The binder covers a patch of cobalt-precorrin 5A hydrolase, from Actinomycetes, where a short acidic helix lies beside nonpolar side chains, a glycine-rich loop and the tryptophan that ends the chain. The binder itself is a nanobody of 124 residues. All structures and changes in binding described here come from a computer model that judges predicted interfaces, and none has been measured.

Target sequence: MGDLVVGIGARDGVDPDTVLAAISAVVDDPTELHALATLERKATESSIAIAAAELGVPVLGFTADELSAVDVPTPSGRVAAEVGTPSVAEAAALLGAGGGDLLVRKRARNGVTVAVARNVW

Starting nanobody: QVQLQESGGGLVQAGGSLRLSCAASGRTLSTYAVGWFRQAPGKEREFVAAILLGSGVTYDADSVKGRFAISRDNAKNTVYLQMNSLKPEDTAVYYCAAAEKIRGLKPPESYDYWGQGTQVTVSS

The two are predicted to dock like this:
């Protein structure tokens, strides 16, 4: 089982291949993946869930309130106000990893934002 | 302020089970996570398990994975620690703790409110 958690924010209607491309840009070796993490409404029946199935990893879903309660190193006073923003990706990565530090800070491409944290469990 | 009260500790034979409860009162809507910690005599307080109150996502220490399960009951403002396959090494005072922010779930310093603890003793 890998030890990287990728947190993801994505606009509605984003293609699963776009999600996969965004992940591959920040994770060179997919065997290092432990899980994808995102807002709970997007953890099922979405392009993120399809991408996770392709990668063979689970999707962890978190509430908007939980994501807003994370101390994220990147300055973002707007996490609670902008669901699917880069700050959501960083908060989800950290929650999925159980805390710790970001290995890759938010990166946006084609309506998908990703961040990477190392699982501390 | 949030008040936490543990219960369910006691004496049990190795291989046995106990369920600990952590009842919360006060301003519980301002807390996002509950964790269980334990402290054996002469040792530092160690992380056991945590749960996020909104999503229900759980986290377990490697030393208890597969044996202990954290859960919650929303109607009772109560978090549980089901402890199965108990070993003498599990003997400790068990504390629950609650956090208003999430900066990591393992460090005790991440938690704002603490119960007084309940003793668990596992005899061989």

Residues are numbered sequentially along each chain, without an antibody numbering scheme. At the start, the nanobody's CDR2 loop lies against target F62, E66, L95 and W121, while CDR3 reaches target A69, V70, D71, L95, V120 and W121. Binder Y32 in CDR1 rests on target D65 and A69, and framework residue F47 meets target W121. Each round makes a substitution in the working design, meaning the best so far, and is judged against it.

Round 1 changes I to V at position 102 in CDR3. The isoleucine touches target A69, V70 and L95, and forms backbone-to-backbone hydrogen bonds with A69 and D71. The short version of the prediction: likely worse binding. Valine keeps only the L95 contact, which suggests that isoleucine's extra carbon helps seat the loop where its backbone can pair with the target. I102 stays.

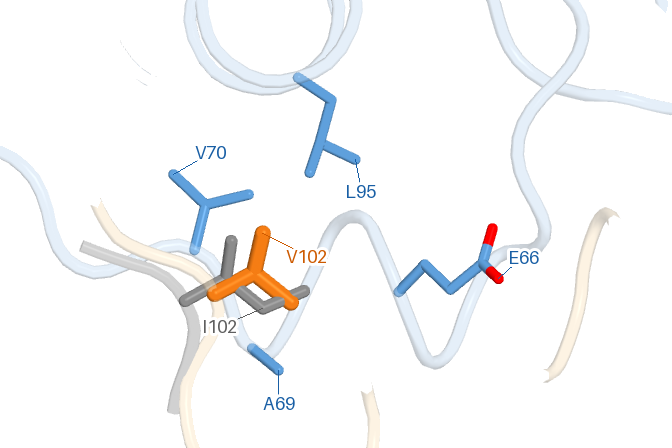
I to V at position 102 near target E66, A69, V70 and L95, with the old side chain gray, the new one orange and target residues blue. In every panel, a dashed line is a polar contact in that particular model; some don't hold up in repeat predictions, and the text doesn't count them.

Round 2 changes S to N at position 55 in CDR2. The serine hydrogen-bonds to target E66 through both its backbone and its side chain. On this prediction, the substitution would make binding far weaker. The model cannot place the variant reliably, so there are no new contacts to read. Asparagine may be too long to reproduce the serine's geometry, and S55 stays.

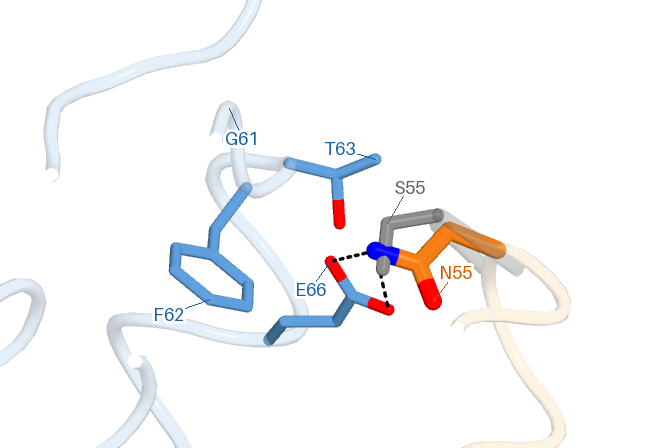
S to N at position 55, beside target G61, F62, T63 and E66.

Round 3 changes Y to V at position 59 in CDR2. The tyrosine hydrogen-bonds to the backbone of target L95 and leans on W121. The binder carrying valine is predicted to fall far short of the working design. No dependable binding arrangement emerges, perhaps because a short, branched side chain cannot span the gap to the target. The substitution is dropped.

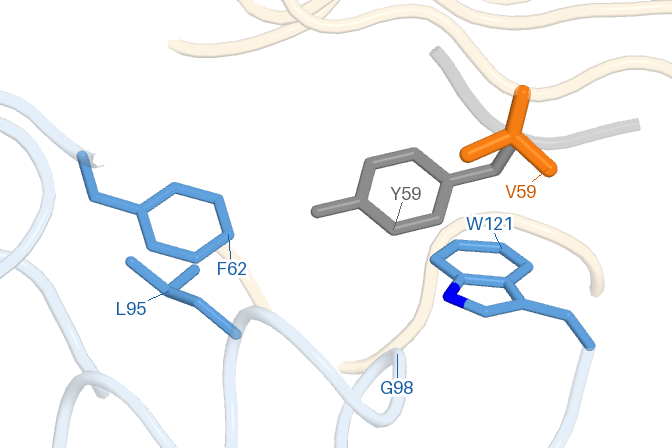
Y to V at position 59, with target F62, L95, G98 and W121.

Round 4 changes K to V at position 106 in CDR3. The lysine hydrogen-bonds to the backbone of target V120 and lies against W121. Evaluated for its effect on binding, the substitution gets a favorable prediction. Valine gives up the hydrogen bond and nestles against both V120 and W121, while contacts shift elsewhere. A compact nonpolar group probably suits these hydrophobic neighbors better than a flexible, charged one. V106 joins the working design.

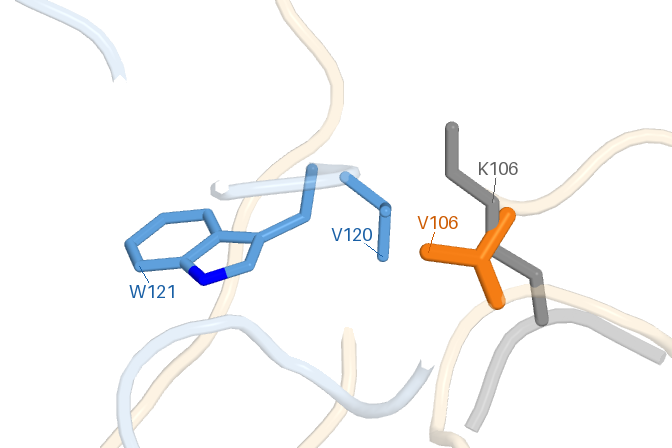
K to V at position 106, next to target V120 and W121.

Round 5 changes S to G at position 55, where the serine's backbone and hydroxyl both bond to target E66. Predicted affinity decreases relative to the working design. Glycine makes no lasting contact, and binder Y32 leaves the target helix, although binder L53 now meets target E66. Losing the hydroxyl and loosening the backbone probably both cost something, so serine remains.

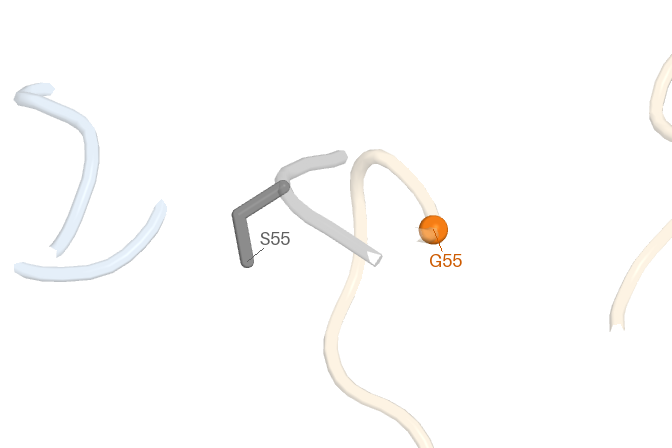
S to G at position 55, with the old binder laid onto the new pose and no target residue close enough to draw.

Round 6 changes S to Y at position 55, putting an aromatic ring in place of the small partner of target E66. This leaves the binder's predicted hold far looser. The model settles on no trustworthy pose. Tyrosine also has a hydroxyl, but carries it much farther from the backbone, and the ring may crowd the site. The working design is unchanged.

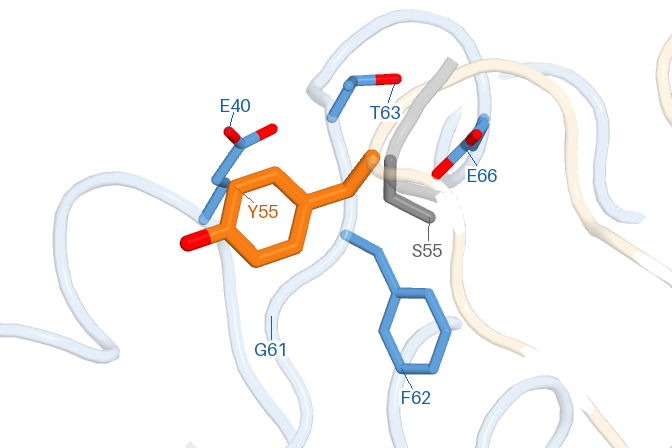
S to Y at position 55, laid onto the earlier design's pose near target E40, G61, F62, T63 and E66.

Round 7 changes Y to T at position 59. In the working design, the tyrosine touches target G98 and W121 and bonds to the L95 backbone. In short, the model expects much worse binding. The variant has no well-defined placement on the target. Threonine offers a hydroxyl but is shaped like valine, so it plausibly lacks reach too, and it is set aside.

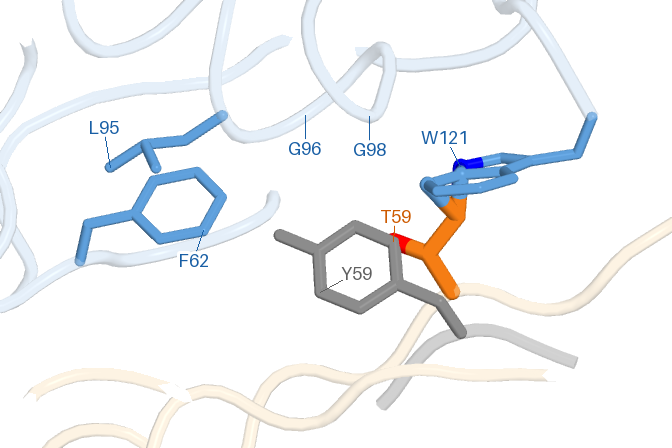
Y to T at position 59, with target F62, L95, G96, G98 and W121.

Round 8 changes A to L at position 99 in CDR3, where the alanine has no consistent contact with the target. By this prediction, binding would be stronger. Leucine makes no consistent contact either. Elsewhere, binder L52 regains target L95 and binder I102 regains target V70, while binder K101 loses target D71. Direct contacts do not explain the gain, though the larger side chain may support the loop's shape. L99 is carried forward with V106.

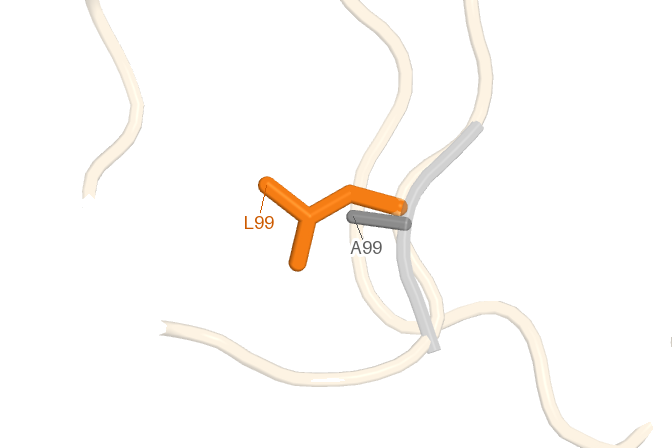
A to L at position 99, with no target residue near enough to draw.

Round 9 changes S to H at position 55, again replacing the serine that hydrogen-bonds to target E66. The binder carrying histidine is computed to underperform the working design by a wide margin. No reliable complex is found. As with asparagine and tyrosine, the ability to form hydrogen bonds seems of little use in a larger side chain here. Serine is kept.

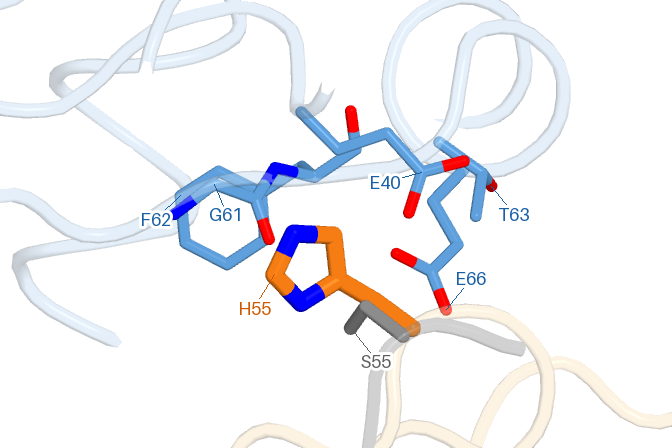
S to H at position 55, laid onto the earlier design's pose beside target E40, G61, F62, T63 and E66.

Round 10 changes G to R at position 104 in CDR3. The glycine only grazes target G98 and G99. The model's call on binding is neutral. Arginine reaches target G100 and forms a salt bridge with target D101, while binder T31 replaces Y32 against the acidic helix. The new charge pair may only just repay the cost of shedding water and ordering a long side chain. G104 stays.

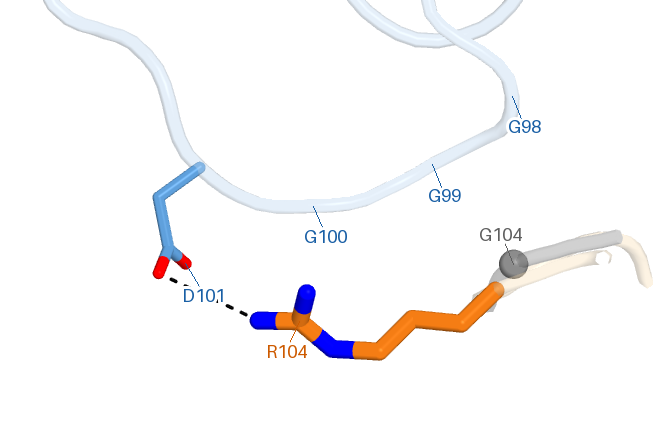
G to R at position 104, with target G98, G99, G100 and D101.

Round 11 changes I to V at position 102, this time with L99 and V106 present. The isoleucine touches target E66, A69, V70 and L95, with backbone bonds to A69 and D71. Predicted affinity roughly matches that of the working design. Valine retains the L95 contact and, unlike in round 1, the D71 bond. That may be why it is tolerated now, since a substitution's effect can depend on its surroundings. With no gain, I102 remains.

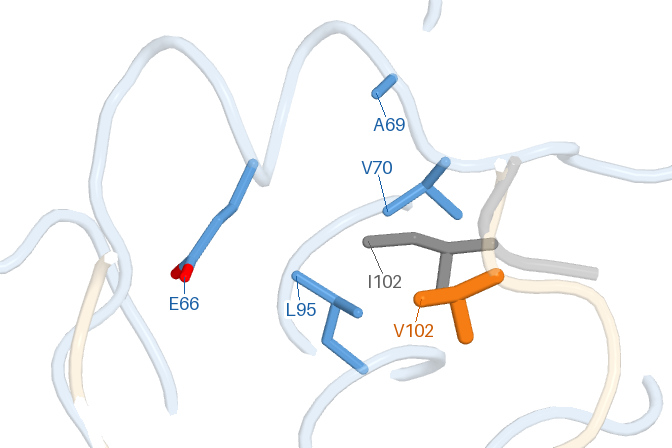
I to V at position 102, among target E66, A69, V70 and L95.

Round 12 changes G to I at position 54 in CDR2, where the glycine backbone hydrogen-bonds to target E66. The modelled grip on the target becomes much looser. Isoleucine presses against target T63 and E66, but the hydrogen bond is gone. Glycine probably permits a close turn that a branched side chain disturbs, and nonpolar contact is a poor exchange beside a carboxylate. G54 is retained.

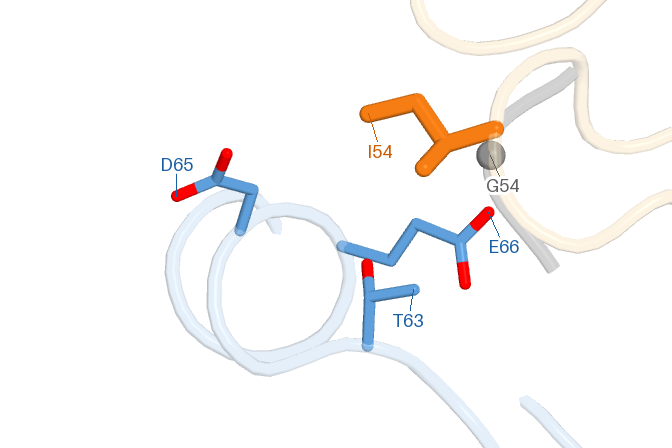
G to I at position 54, near target T63, D65 and E66.

Round 13 changes V to E at position 106, where the valine sits against target V120 and W121. The prediction in brief: binding is likely worse. Glutamate keeps V120 but loses W121. Both charged residues seen here fare worse than valine, which supports a preference for nonpolar contact at this end of the target. V106 stays.

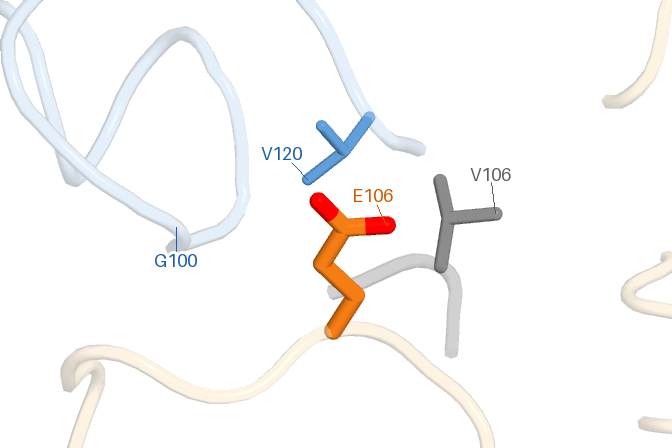
V to E at position 106, with the old binder laid onto the new pose, near target G100 and V120.

Round 14 changes K to M at position 101 in the binder's CDR3. The lysine only brushes target A69. On this prediction, binding would be essentially no different. Methionine skims target A69 and D71, while binder Y32 leaves the helix and binder T31 picks up target D65. This side chain appears too peripheral for its charge to matter much, and the lysine is kept.

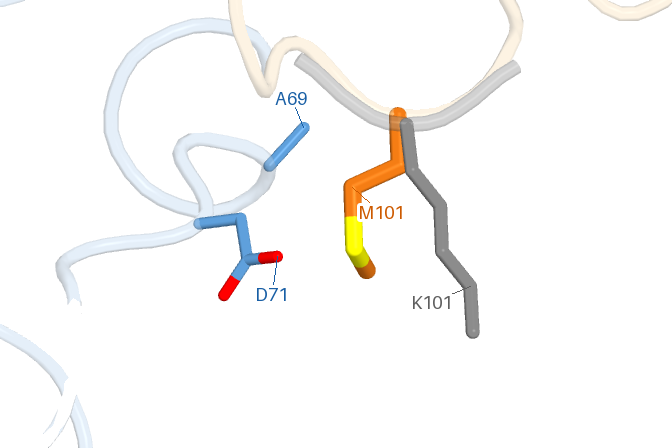
K to M at position 101, beside target A69 and D71.

Round 15 changes Y to H at position 59, replacing the ring that bonds to the target's L95 backbone and touches G98 and W121. This binder is predicted to perform far below the working design. Histidine contacts target G96 and W121 and hydrogen-bonds to W121, but loses the L95 bond. The contacts alone do not explain so large a drop, though a smaller, more polar ring may be costly to bury here. Histidine is not adopted.

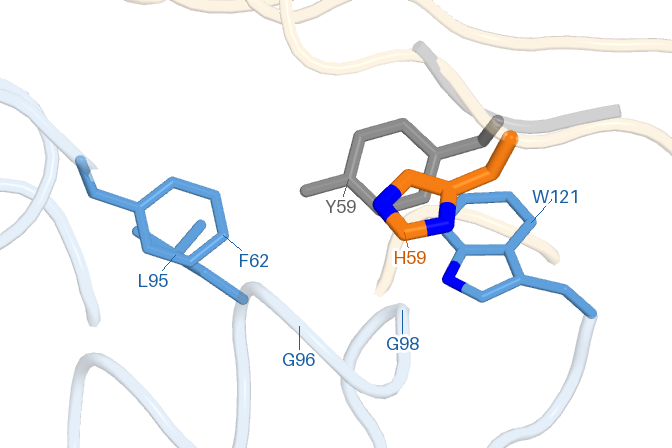
Y to H at position 59, with target F62, L95, G96, G98 and W121.

Round 16 changes Y to M at position 59, where the tyrosine still bonds to target L95 and rests on G98 and W121. The computed verdict on binding is favorable. Methionine lies against target G96 and W121, and binder V106 gains both contact and a backbone-to-backbone hydrogen bond with target G98. The tyrosine's hydrogen bond thus appears dispensable. A long, flexible, nonpolar side chain may supply the reach that valine and threonine lack, without histidine's polarity, while letting CDR3 settle closer. M59 enters the working design.

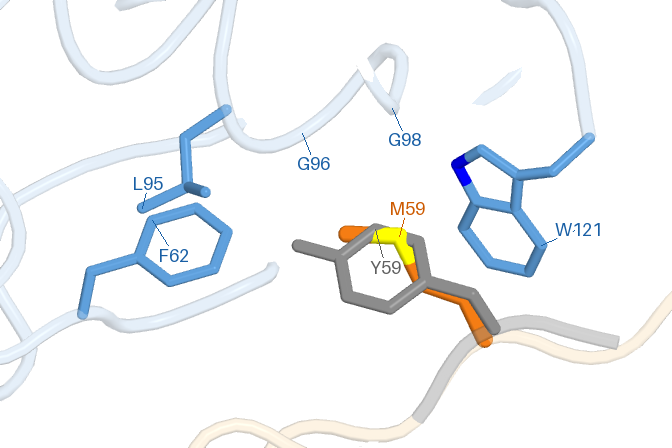
Y to M at position 59, among target F62, L95, G96, G98 and W121.

The best design overall combines Y to M at position 59, A to L at position 99 and K to V at position 106. It is predicted to bind far better than the starting nanobody, and its interface is modelled with confidence.

Final nanobody: QVQLQESGGGLVQAGGSLRLSCAASGRTLSTYAVGWFRQAPGKEREFVAAILLGSGVTMDADSVKGRFAISRDNAKNTVYLQMNSLKPEDTAVYYCAALEKIRGLVPPESYDYWGQGTQVTVSS

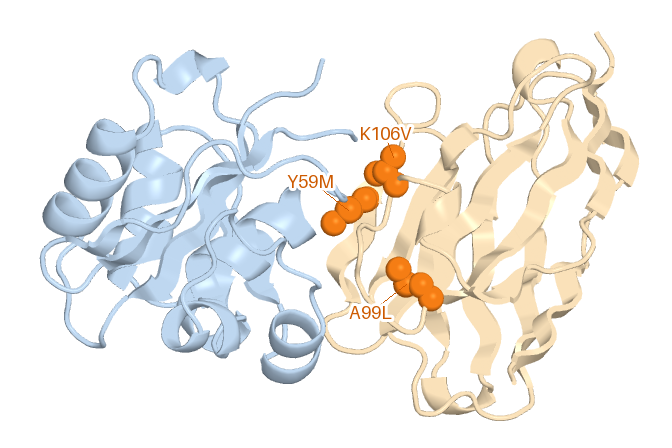
The whole final complex, with the target pale blue, the binder pale orange and the side chains that differ from the start as orange spheres.

For this target, the predictions favor a binder that meets target E66 with small hydrogen-bonding residues, glycine at position 54 and serine at 55, while binder L52 and V57 cover target F62. Around target W121 they favor nonpolar side chains, a long, flexible methionine at 59 and a compact valine at 106. In CDR3, isoleucine is the safer choice at 102, where it covers target A69, V70 and L95 and pairs its backbone with D71, while the backbones of binder L105 and V106 pair with target G98. Leucine at 99 seems to help indirectly.

The predictions argue against enlarging positions 54 or 55, removing the serine hydroxyl, placing a short branched residue or histidine at 59, or putting a charge at 106. An added salt bridge from position 104 or a nonpolar side chain at binder position 101 brings no expected gain in binding.